The target is the C-terminal domain-containing protein of the chromosomal replication initiator DnaA from candidate division WWE3 bacterium CG10_big_fil_rev_8_21_14_0_10_32_10, and the binder is a nanobody.

Target sequence: MITTKIPYNRKVGLNICNNFLKLIDKNNITYLDLVFKTNEREAIGRRILIIIFLLEEYSIEGIVGKLKCGKSTVSIIKKDLSLYKGSREDLLTFLAKVYYEQFGKRKTLQTGGSRTISGTKQLFGLGNHNSDDNKPVPMYRI

Starting nanobody: QVQLVESGGGLVQAEGSLRLSCLVSGDVFFFIFIGWYRQAPGKQREFVARIAFDGSTEYADSVRGRFTISKDNSKKTLYLQMGSLQPEDTAVYYCRLLARTIYWGQGTQVTVSS

Structure prediction before any mutation:
């Protein structure tokens, strides 16, 4: 057998990642732990939040202050979003659902007004709730 | 099932004030954003004001300093206090909630006469 190495390049790497994401489901979700490092997953979560805030028309400066992220990161994502040709409302609805799922069963924000967002870790930290999925979620705040 | 019901619209003279209310009913345990949008005849719907889940507020430049968004958690009600109203503020005002999905109210008419 003549062995021909498949040339690795940026396009091949992107396609492999996209194919992995298309094939992942609940039966193989633990493969994420091998494929994505913890810091890479955190960065992806932060980017999802940045996109949500950009779709809600927050300024770059506003997002930087709220999410404790780099201005260049937000600027790059804003440029990428400006080239996005799909429905912004559908994108927002999907990303909001992704964000909402981190609460599990029907959670509420803690008391209003005083919580400072110091980065994605605080956004995902969710206060003092019990993680039992079968228990009722505490009252929500509007 | 989540429902948003706006009230408090009406006819008001220029430089007048009006307070809109949006009652949130149903199983809403968490929101990402809640706020107000408006649509004048023949124009696209535009952002007015919102409260994010961290309690911070944001306003469109056209209303900053004149409008104040607030909420009363015990009444499950969102408010928009509108001051120094001008004829260009005439629109249907919509309450919008981003939670598990996007919810819209049916709107309340605000008409500012000169």
């Amino acid at each position: 057998m003549i062995t021909t190495k498949i040339p690795y390049n940026r396009k091949v790497g992107l396609n492999i990642c996209n194919n992995f994401l298309k094939l992942i489901d609940k039966n193989n979700i633990t493969y994420l732990d091998l494929v994505f490092k913890t810091n890479e997953r955190e960065a992806i979560g932060r980017r999802i939040l940045i996109i949500i805030f950009l779709l809600e028309e927050y300024s770059i400066e506003g997002i930087v202050g709220k999410l404790k992220c780099g201005k260049s990161t937000v600027s790059i994502i804003k440029k990428d979003l400006s080239l996005y040709k799909g429905s912004r409302e559908d994108l927002l609805t999907f990303l909001a659902k992704v964000y909402y799922e981190q609460f599990g069963k029907r959670k509420t924000l803690q008391t209003g007004g005083s919580r400072t967002i110091s980065g994605t870790k605080q956004l995902f930290g969710l206060g003092n709730h019990n993680s039992d999925d079968n228990k009722p979620v505490p009252m929500y705040r509007i | 099932q989540v429902q948003l019901v706006e009230s408090g619209g009406g006819l008001v003279q220029a430089e007048g004030s009006l307070r809109l209310s949006c009652l949130v009913s149903g199983d809403v345990f968490f929101f990402i954003f809640i706020g107000w949008y408006r649509q004048a005849p023949g124009k696209q719907r535009e952002f007015v004001a919102r409260i994010a889940f961290d309690g911070s507020t944001e306003y469109a430049d056209s209303v900053r300093g004149r409008f104040t968004i607030s909420k009363d958690n015990s009444k499950k009600t969102l408010y928009l206090q509108m001051g120094s109203l001008q004829p260009e503020d005439t629109a249907v005002y919509y309450c919008r909630l981003l939670a598990r999905t996007i919810y819209w109210g049916q709107g309340t008419q605000v008409t500012v006469s000169s």

Every structure and every binding outcome here is computed by a structure prediction model; none has been measured in an assay.

The first step is E58A, in CDR2 of the nanobody. Residues are counted sequentially along each chain, not by an antibody numbering scheme. In the starting design, the binder's Glu58 packs against the target's Tyr58, a loop residue that happens to share its number. Carrying E58A, the binder is predicted to attach to the target less firmly. The model finds no reliable placement for Ala58, so its contacts can't be read. Alanine is smaller than glutamate and has no polar group, which probably leaves less to hold Tyr58. The starting design remains the working design.

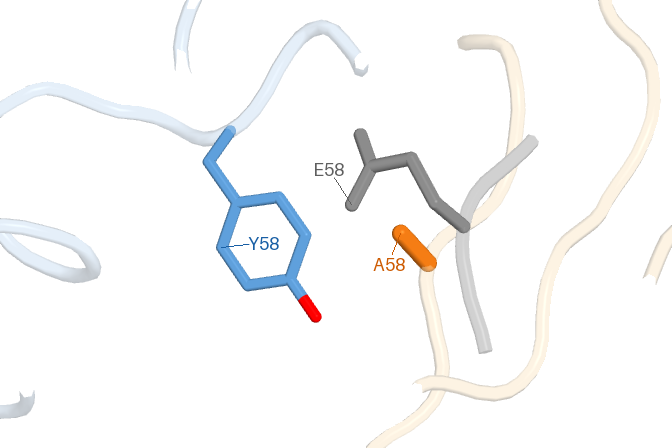
Close-up of E58A, with the old side chain in gray, the new one in orange and the target's Tyr58 in blue. The close-ups each come from a single predicted structure, whose polar contacts are dashed; the text counts only contacts that most of the models share.

The next step pairs F33W in CDR1 with I102L in CDR3. The binder's Phe33 sits among the target's Ile52, Phe53, Glu56 and Tyr58, while its Ile102 rests on the target's Glu89. Once F33W/I102L is introduced, the predicted interaction between this binder and the target weakens. Neither new side chain is placed with confidence. Tryptophan is bulkier than phenylalanine and may crowd its site, but the two mutations came together, so the loss can't be pinned on either. Both are dropped.

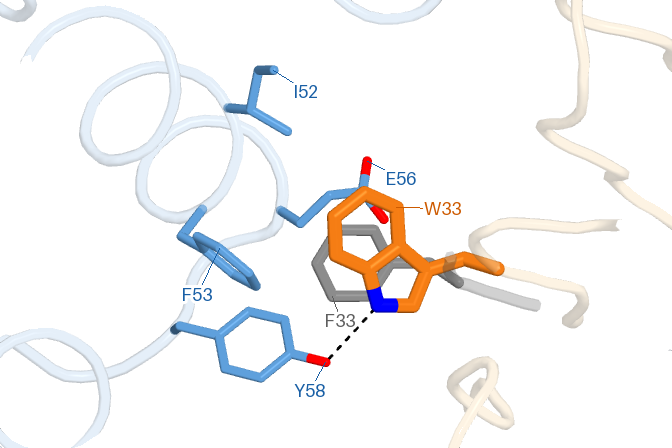
Close-up of F33W, with the target's Ile52, Phe53, Glu56 and Tyr58.

Back in CDR2, the mutation is D54V. The binder's Asp54 forms a salt bridge with Lys66, on a helix of the target. I'd call D54V a loser for binding the target, going by the prediction. Val54 has no dependable pose, but the chemistry is simple: valine carries no charge, so it cannot pair with Lys66, and losing that pairing is the likely cost. Asp54 stays in the working design.

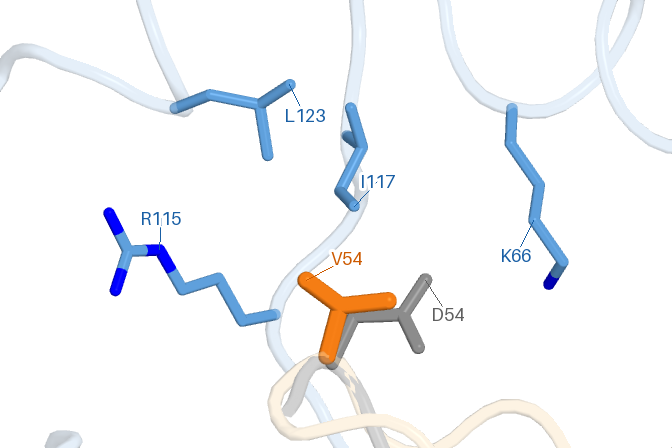
Close-up of D54V, with the variant laid onto the earlier design's pose and the target's Lys66, Arg115, Ile117 and Leu123 drawn.

R50N also falls in CDR2. The binder's Arg50 makes a salt bridge with the target's Glu56, hydrogen-bonds to that residue's backbone, and packs on Glu56 and Tyr58. The R50N variant's predicted binding to the target outperforms the working design. Asn50 gives up the salt bridge but hydrogen-bonds to both the backbone and the side chain of Glu56, and still packs on Tyr58. The pose shifts as well: the binder's Phe29 now reaches Tyr100 and Phe103, and its Phe47 reaches Glu57. Asparagine is shorter than arginine yet still polar, which may let the binder settle differently without losing its hold on Glu56. R50N is carried forward.

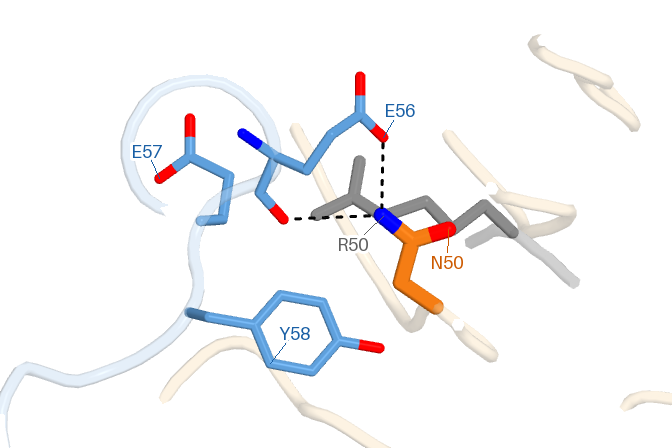
Close-up of R50N, with the target's Glu56, Glu57 and Tyr58.

D27E/F29N changes two CDR1 residues. In the working design, the binder's Asp27 forms a salt bridge with the target's Arg106, and its Phe29 packs on Tyr100, Phe103 and Arg106. Carrying D27E/F29N, the binder is predicted to attach to the target with equal firmness. Glu27 keeps no steady contact, while Asn29 still packs on Tyr100 and gains a hydrogen bond to it through its own backbone. That bond may offset some of the lost contacts, though the pair can't be separated. The working design stands as it was.

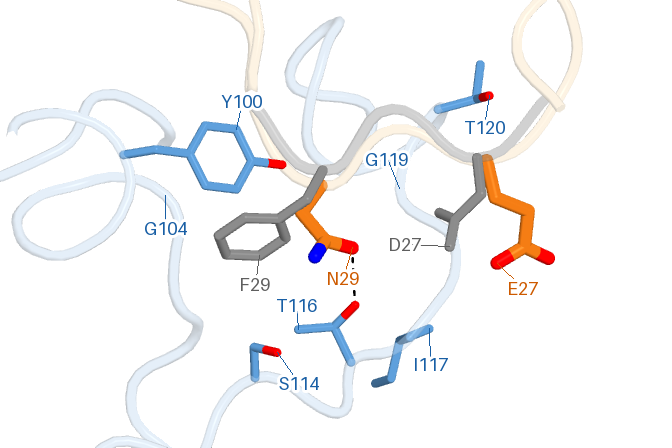
Close-up of D27E/F29N, with target residues including Tyr100, Gly104, Ser114 and Ile117.

F53V/R96P joins a CDR2 mutation to one in CDR3. The binder's Phe53 packs on the target's Phe53 and Tyr99, and its Arg96 forms a salt bridge with Glu56. Once F53V/R96P is introduced, the predicted interaction between this binder and the target weakens greatly. Neither replacement is confidently placed. Valine is smaller and not aromatic, and proline has no charge to offer Glu56, so either mutation could be costly; this step alone can't say how the damage divides. Both are set aside.

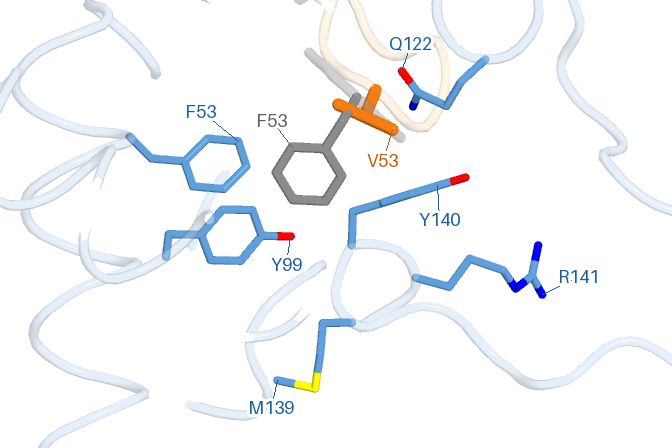
Close-up of F53V, with the variant laid onto the earlier design's pose and target residues including Phe53, Tyr99 and Gln122 drawn.

I102F tests the CDR3 isoleucine by itself. In the working design, the binder's Ile102 packs on Glu89 and Thr93, both on a target helix. I'd call I102F a loser for binding the target, and by a wide predicted margin. Phe102 has no trustworthy position in the model. Phenylalanine is larger than isoleucine, and a shortage of room beside the helix is a reasonable guess. Ile102 is retained.

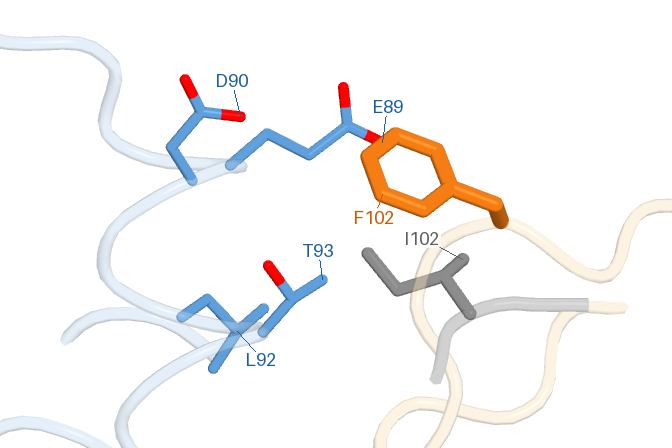
Close-up of I102F, with the variant laid onto the earlier design's pose and the target's Glu89, Asp90, Leu92 and Thr93 drawn.

F30Q/F53W alters CDR1 and CDR2 together. The binder's Phe30 packs on the target's Tyr99, Tyr100, Phe103 and Gln122, with a backbone hydrogen bond to Tyr100; its Phe53 packs on the target's Phe53 and Tyr99. The F30Q/F53W variant's predicted binding to the target parallels that of the working design. Gln30 keeps only Tyr100 and Phe103, while Trp53 holds both old contacts and adds a hydrogen bond to Tyr99. The pose moves, with Ile32 gaining Tyr100 as Phe29 loses Tyr100 and Phe103. Tryptophan keeps an aromatic face at position 53, which may help balance the losses. Neither mutation is adopted.

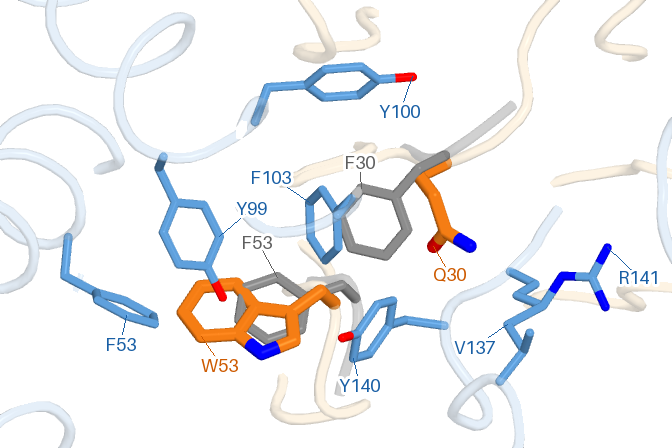
Close-up of F30Q/F53W, with target residues including Phe53, Tyr99, Tyr100 and Phe103.

I32L/E58S pairs a CDR1 mutation with a new choice at position 58. The binder's Ile32 packs on the target's Ala96 and Tyr99, and its Glu58 still lies on Tyr58. Carrying I32L/E58S, the binder is predicted to attach to the target more firmly. Leu32 reaches Tyr100 and Phe103 as well as its old partners. Ser58 continues to pack on Tyr58 and hydrogen-bonds to the backbone of Glu57. The pose shifts, bringing the binder's Ala99 onto Tyr100 but costing Phe29 its contact there and Phe30 its contact with Tyr99. Wider greasy contact from leucine and a short polar group at 58 are both plausible contributors, but their shares are unknown. Both mutations enter the working design.

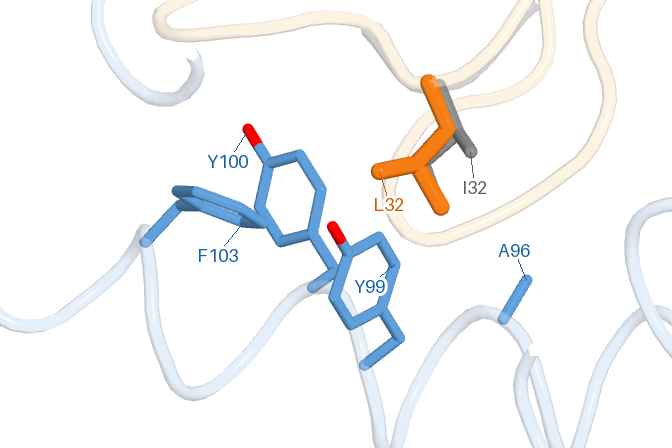
Close-up of I32L, with the target's Ala96, Tyr99, Tyr100 and Phe103.

The next step is I102V, a trim of the CDR3 side chain that packs on the target's Glu89. Once I102V is introduced, the predicted interaction between this binder and the target weakens. The pose shifts, and Val102 makes only marginal contact with Glu89 and Thr93. Valine is one carbon shorter than isoleucine, so it probably fills the spot less well. Ile102 stays.

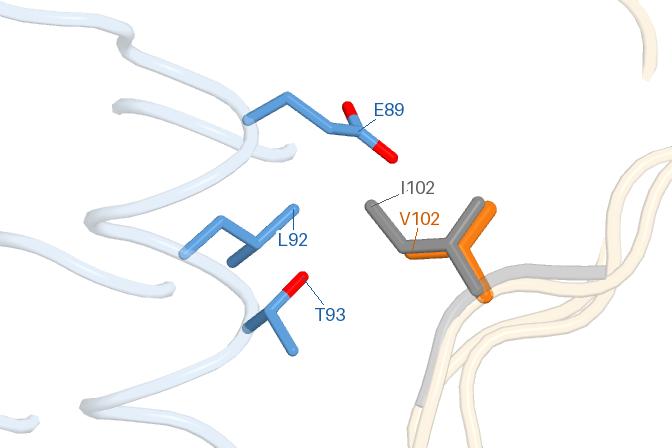
Close-up of I102V, with the target's Glu89, Leu92 and Thr93.

R96G removes the whole side chain at another CDR3 position. The binder's Arg96 forms a salt bridge with the target's Glu56. I'd call R96G a loser for binding the target, with a large predicted drop. The model gives Gly96 no settled pose. Glycine has no side chain with which to answer Glu56's negative charge, and this time no other mutation clouds the reading. Arg96 is kept.

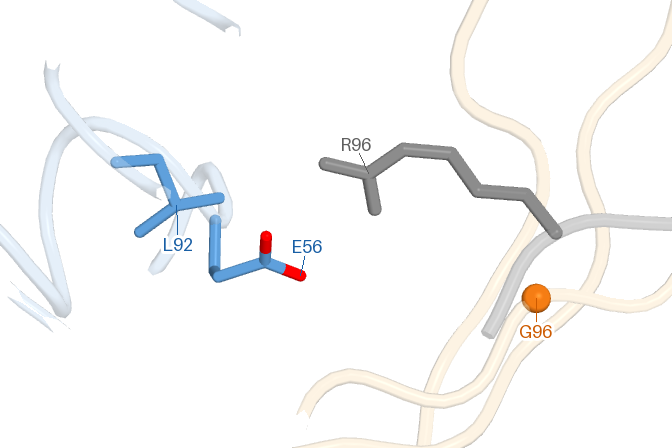
Close-up of R96G, with the target's Glu56 and Leu92.

L32F/F53I changes one hydrophobic residue in CDR1 and another in CDR2. The binder's Leu32 packs on the target's Ala96, Tyr99, Tyr100 and Phe103, and its Phe53 on Tyr99. The L32F/F53I variant's predicted binding to the target underperforms the working design. After a shift in pose, Phe32 packs on Ile52 and Tyr99 only, and Ile53 has just a slight touch on Tyr99. Phe30 gains Tyr99 but loses its backbone hydrogen bond to Tyr100, and Ala99 comes away from Tyr100. Isoleucine lacks the aromatic ring that Phe53 sets against Tyr99, a possible factor, though the two mutations can't be told apart. Neither is carried on.

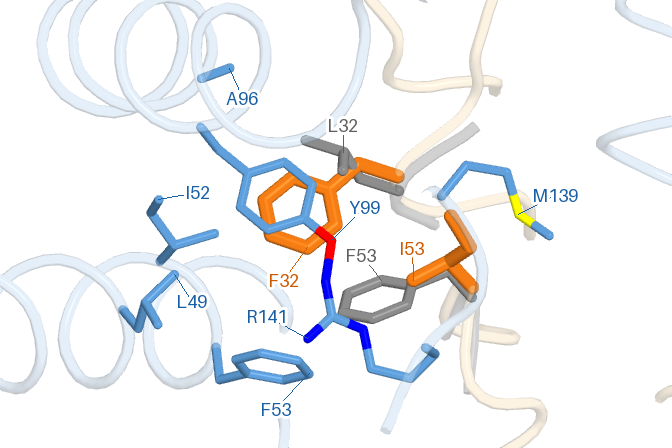
Close-up of L32F/F53I, with target residues including Ile52, Phe53, Ala96 and Tyr99.

S58K places a long, positively charged side chain in CDR2. The binder's Ser58 packs on the target's Tyr58 and hydrogen-bonds to the backbone of Glu57. Carrying S58K, the binder is predicted to attach to the target far less firmly. Lys58 still packs on Tyr58, but its hydrogen bond now goes to the backbone of Glu56. Around it, Asn50 trades its bond to that same backbone for one to Tyr58 and no longer packs on Tyr58, while Phe47 leaves Glu57. Lysine is much longer than serine and may simply displace its neighbors. Ser58 remains.

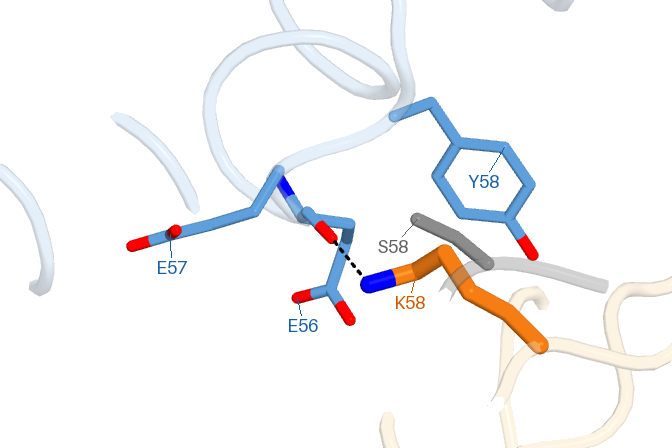
Close-up of S58K, with the target's Glu56, Glu57 and Tyr58.

With F30R, the mutation is in CDR1. The binder's Phe30 packs on the target's Tyr100, Phe103, Gln122 and Arg141, and its backbone hydrogen-bonds to Tyr100. Once F30R is introduced, the predicted interaction between this binder and the target persists unaltered. The pose shifts, and Arg30 packs on Tyr100 and Gly104. The contact list is shorter, so it doesn't explain why nothing is lost. Phe30 stays in the working design.

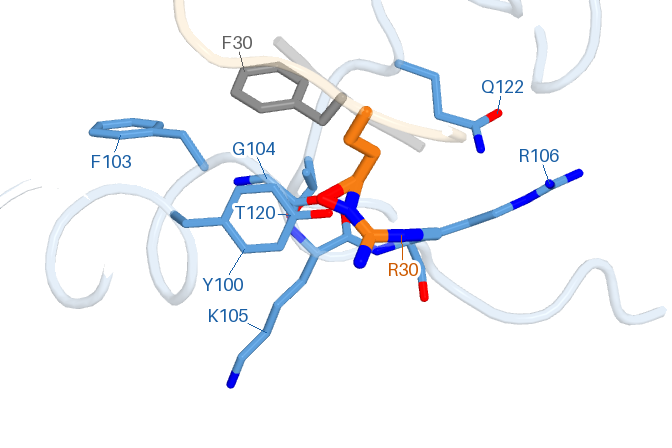
Close-up of F30R, with target residues including Tyr100, Phe103, Gly104 and Arg106.

L98Y exchanges a CDR3 leucine for a larger aromatic residue with a hydroxyl group. The binder's Leu98 packs on Leu92 and Ala96 of a target helix. I'd call L98Y a loser for binding the target, by prediction. Tyr98 actually touches more: it packs on Ile52, Glu56, Leu92 and Ala96, and hydrogen-bonds to the backbone of Leu92 and Ala96. Elsewhere, Phe30 loses its backbone hydrogen bond to Tyr100 and Ala99 its contact there, although Phe30 gains Tyr99 and Ala52 gains Tyr58. These contacts don't account for the result. Leu98 is retained.

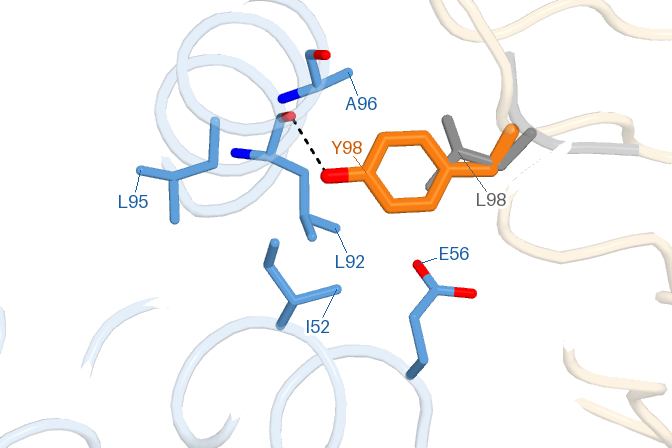
Close-up of L98Y, with the target's Ile52, Glu56, Leu92, Leu95 and Ala96.

S56M swaps a small polar CDR2 residue for a longer, greasy one. The binder's Ser56 hydrogen-bonds to the target's Lys66, and its backbone hydrogen-bonds to Tyr58. The S56M variant's predicted binding to the target outperforms the working design. Met56 keeps the backbone bond and packs on Tyr58, Gly62 and Lys66, while the pose shifts and Ala52 loses the target's Phe53. Methionine's longer nonpolar side chain covers more surface, which probably outweighs the lost bond to Lys66. S56M is carried forward.

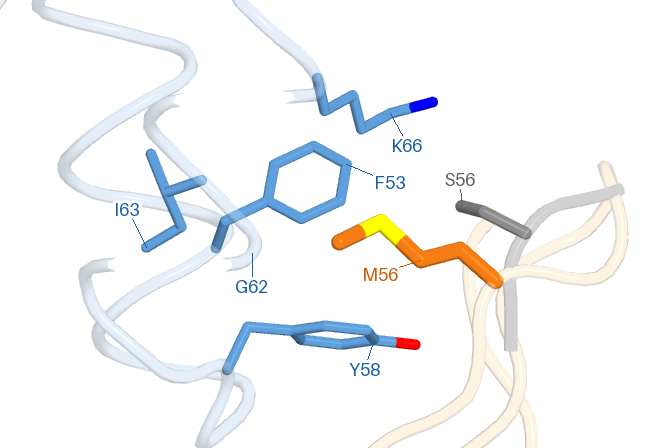
Close-up of S56M, with the target's Phe53, Tyr58, Gly62, Ile63 and Lys66.

F33L/N50H touches CDR1 and CDR2. The binder's Phe33 packs on the target's Ile52, Phe53, Glu56 and Tyr58; its Asn50 hydrogen-bonds to Glu56, backbone and side chain, and packs on Tyr58. Carrying F33L/N50H, the binder is predicted to attach to the target much less firmly. Neither new residue has a reliable pose. Leucine lacks phenylalanine's aromatic ring, which may matter beside Phe53 and Tyr58, but the histidine could be equally to blame. The working design keeps Phe33 and Asn50.

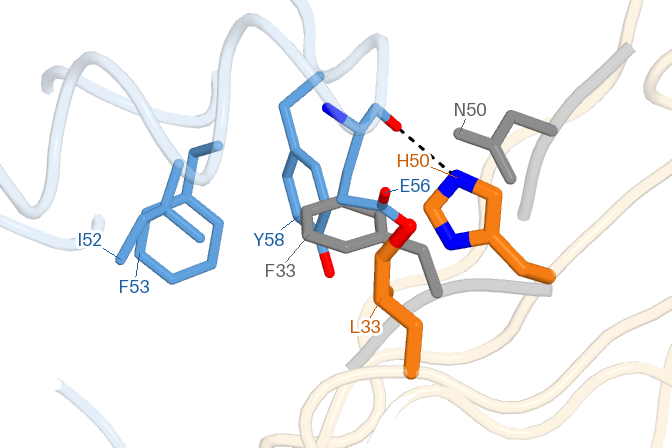
Close-up of F33L/N50H, with the target's Ile52, Phe53, Glu56 and Tyr58.

The best design overall is therefore the starting nanobody with R50N, I32L, E58S and S56M, and its predicted binding is far better than the start's.

Final nanobody: QVQLVESGGGLVQAEGSLRLSCLVSGDVFFFLFIGWYRQAPGKQREFVANIAFDGMTSYADSVRGRFTISKDNSKKTLYLQMGSLQPEDTAVYYCRLLARTIYWGQGTQVTVSS

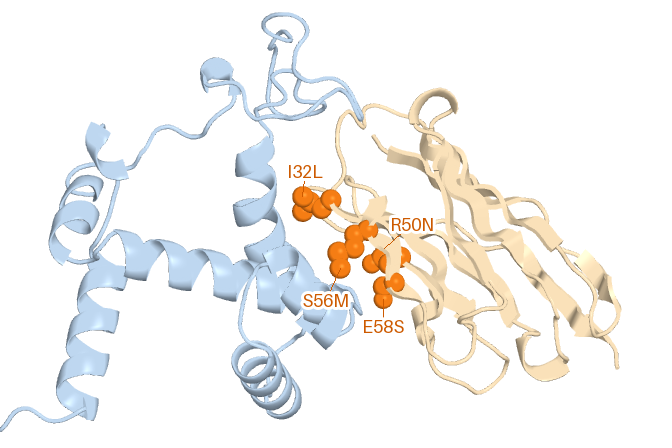
The whole final complex, with the target in pale blue, the binder in pale orange and the side chains that differ from the start as orange spheres.

What this target wants, as far as the predictions go, is a binder that answers its charges and fills its greasy helix surfaces with side chains of the right size. The clearest charge lesson is at Glu56: keep an arginine at binder position 96, since glycine alone there is predicted to be very costly. Position 50 faces the same glutamate, yet there the predictions favor a short, neutral asparagine over arginine. Lys66 calls for an aspartate at position 54, with a nonpolar methionine at 56 lying alongside.

Beside Glu89 and Thr93, position 102 favors isoleucine: valine appears too small and phenylalanine too large, while leucine was tried only alongside another mutation. Leucine is favored at 98 over tyrosine, a reminder that more contacts need not mean stronger predicted binding. Leucine at 32 looks good against Ala96, Tyr99, Tyr100 and Phe103, though it arrived with E58S. At 58, near Tyr58 and Glu57, a short polar serine looks best; avoid alanine and, above all, lysine.

Phenylalanine is the safer choice at 33 and an aromatic residue at 53, but every test of those positions came with a second mutation, so the advice is tentative. Position 30 is forgiving: arginine alone changes nothing in the prediction. Positions 27 and 29 also seem tolerant, though they were only changed together.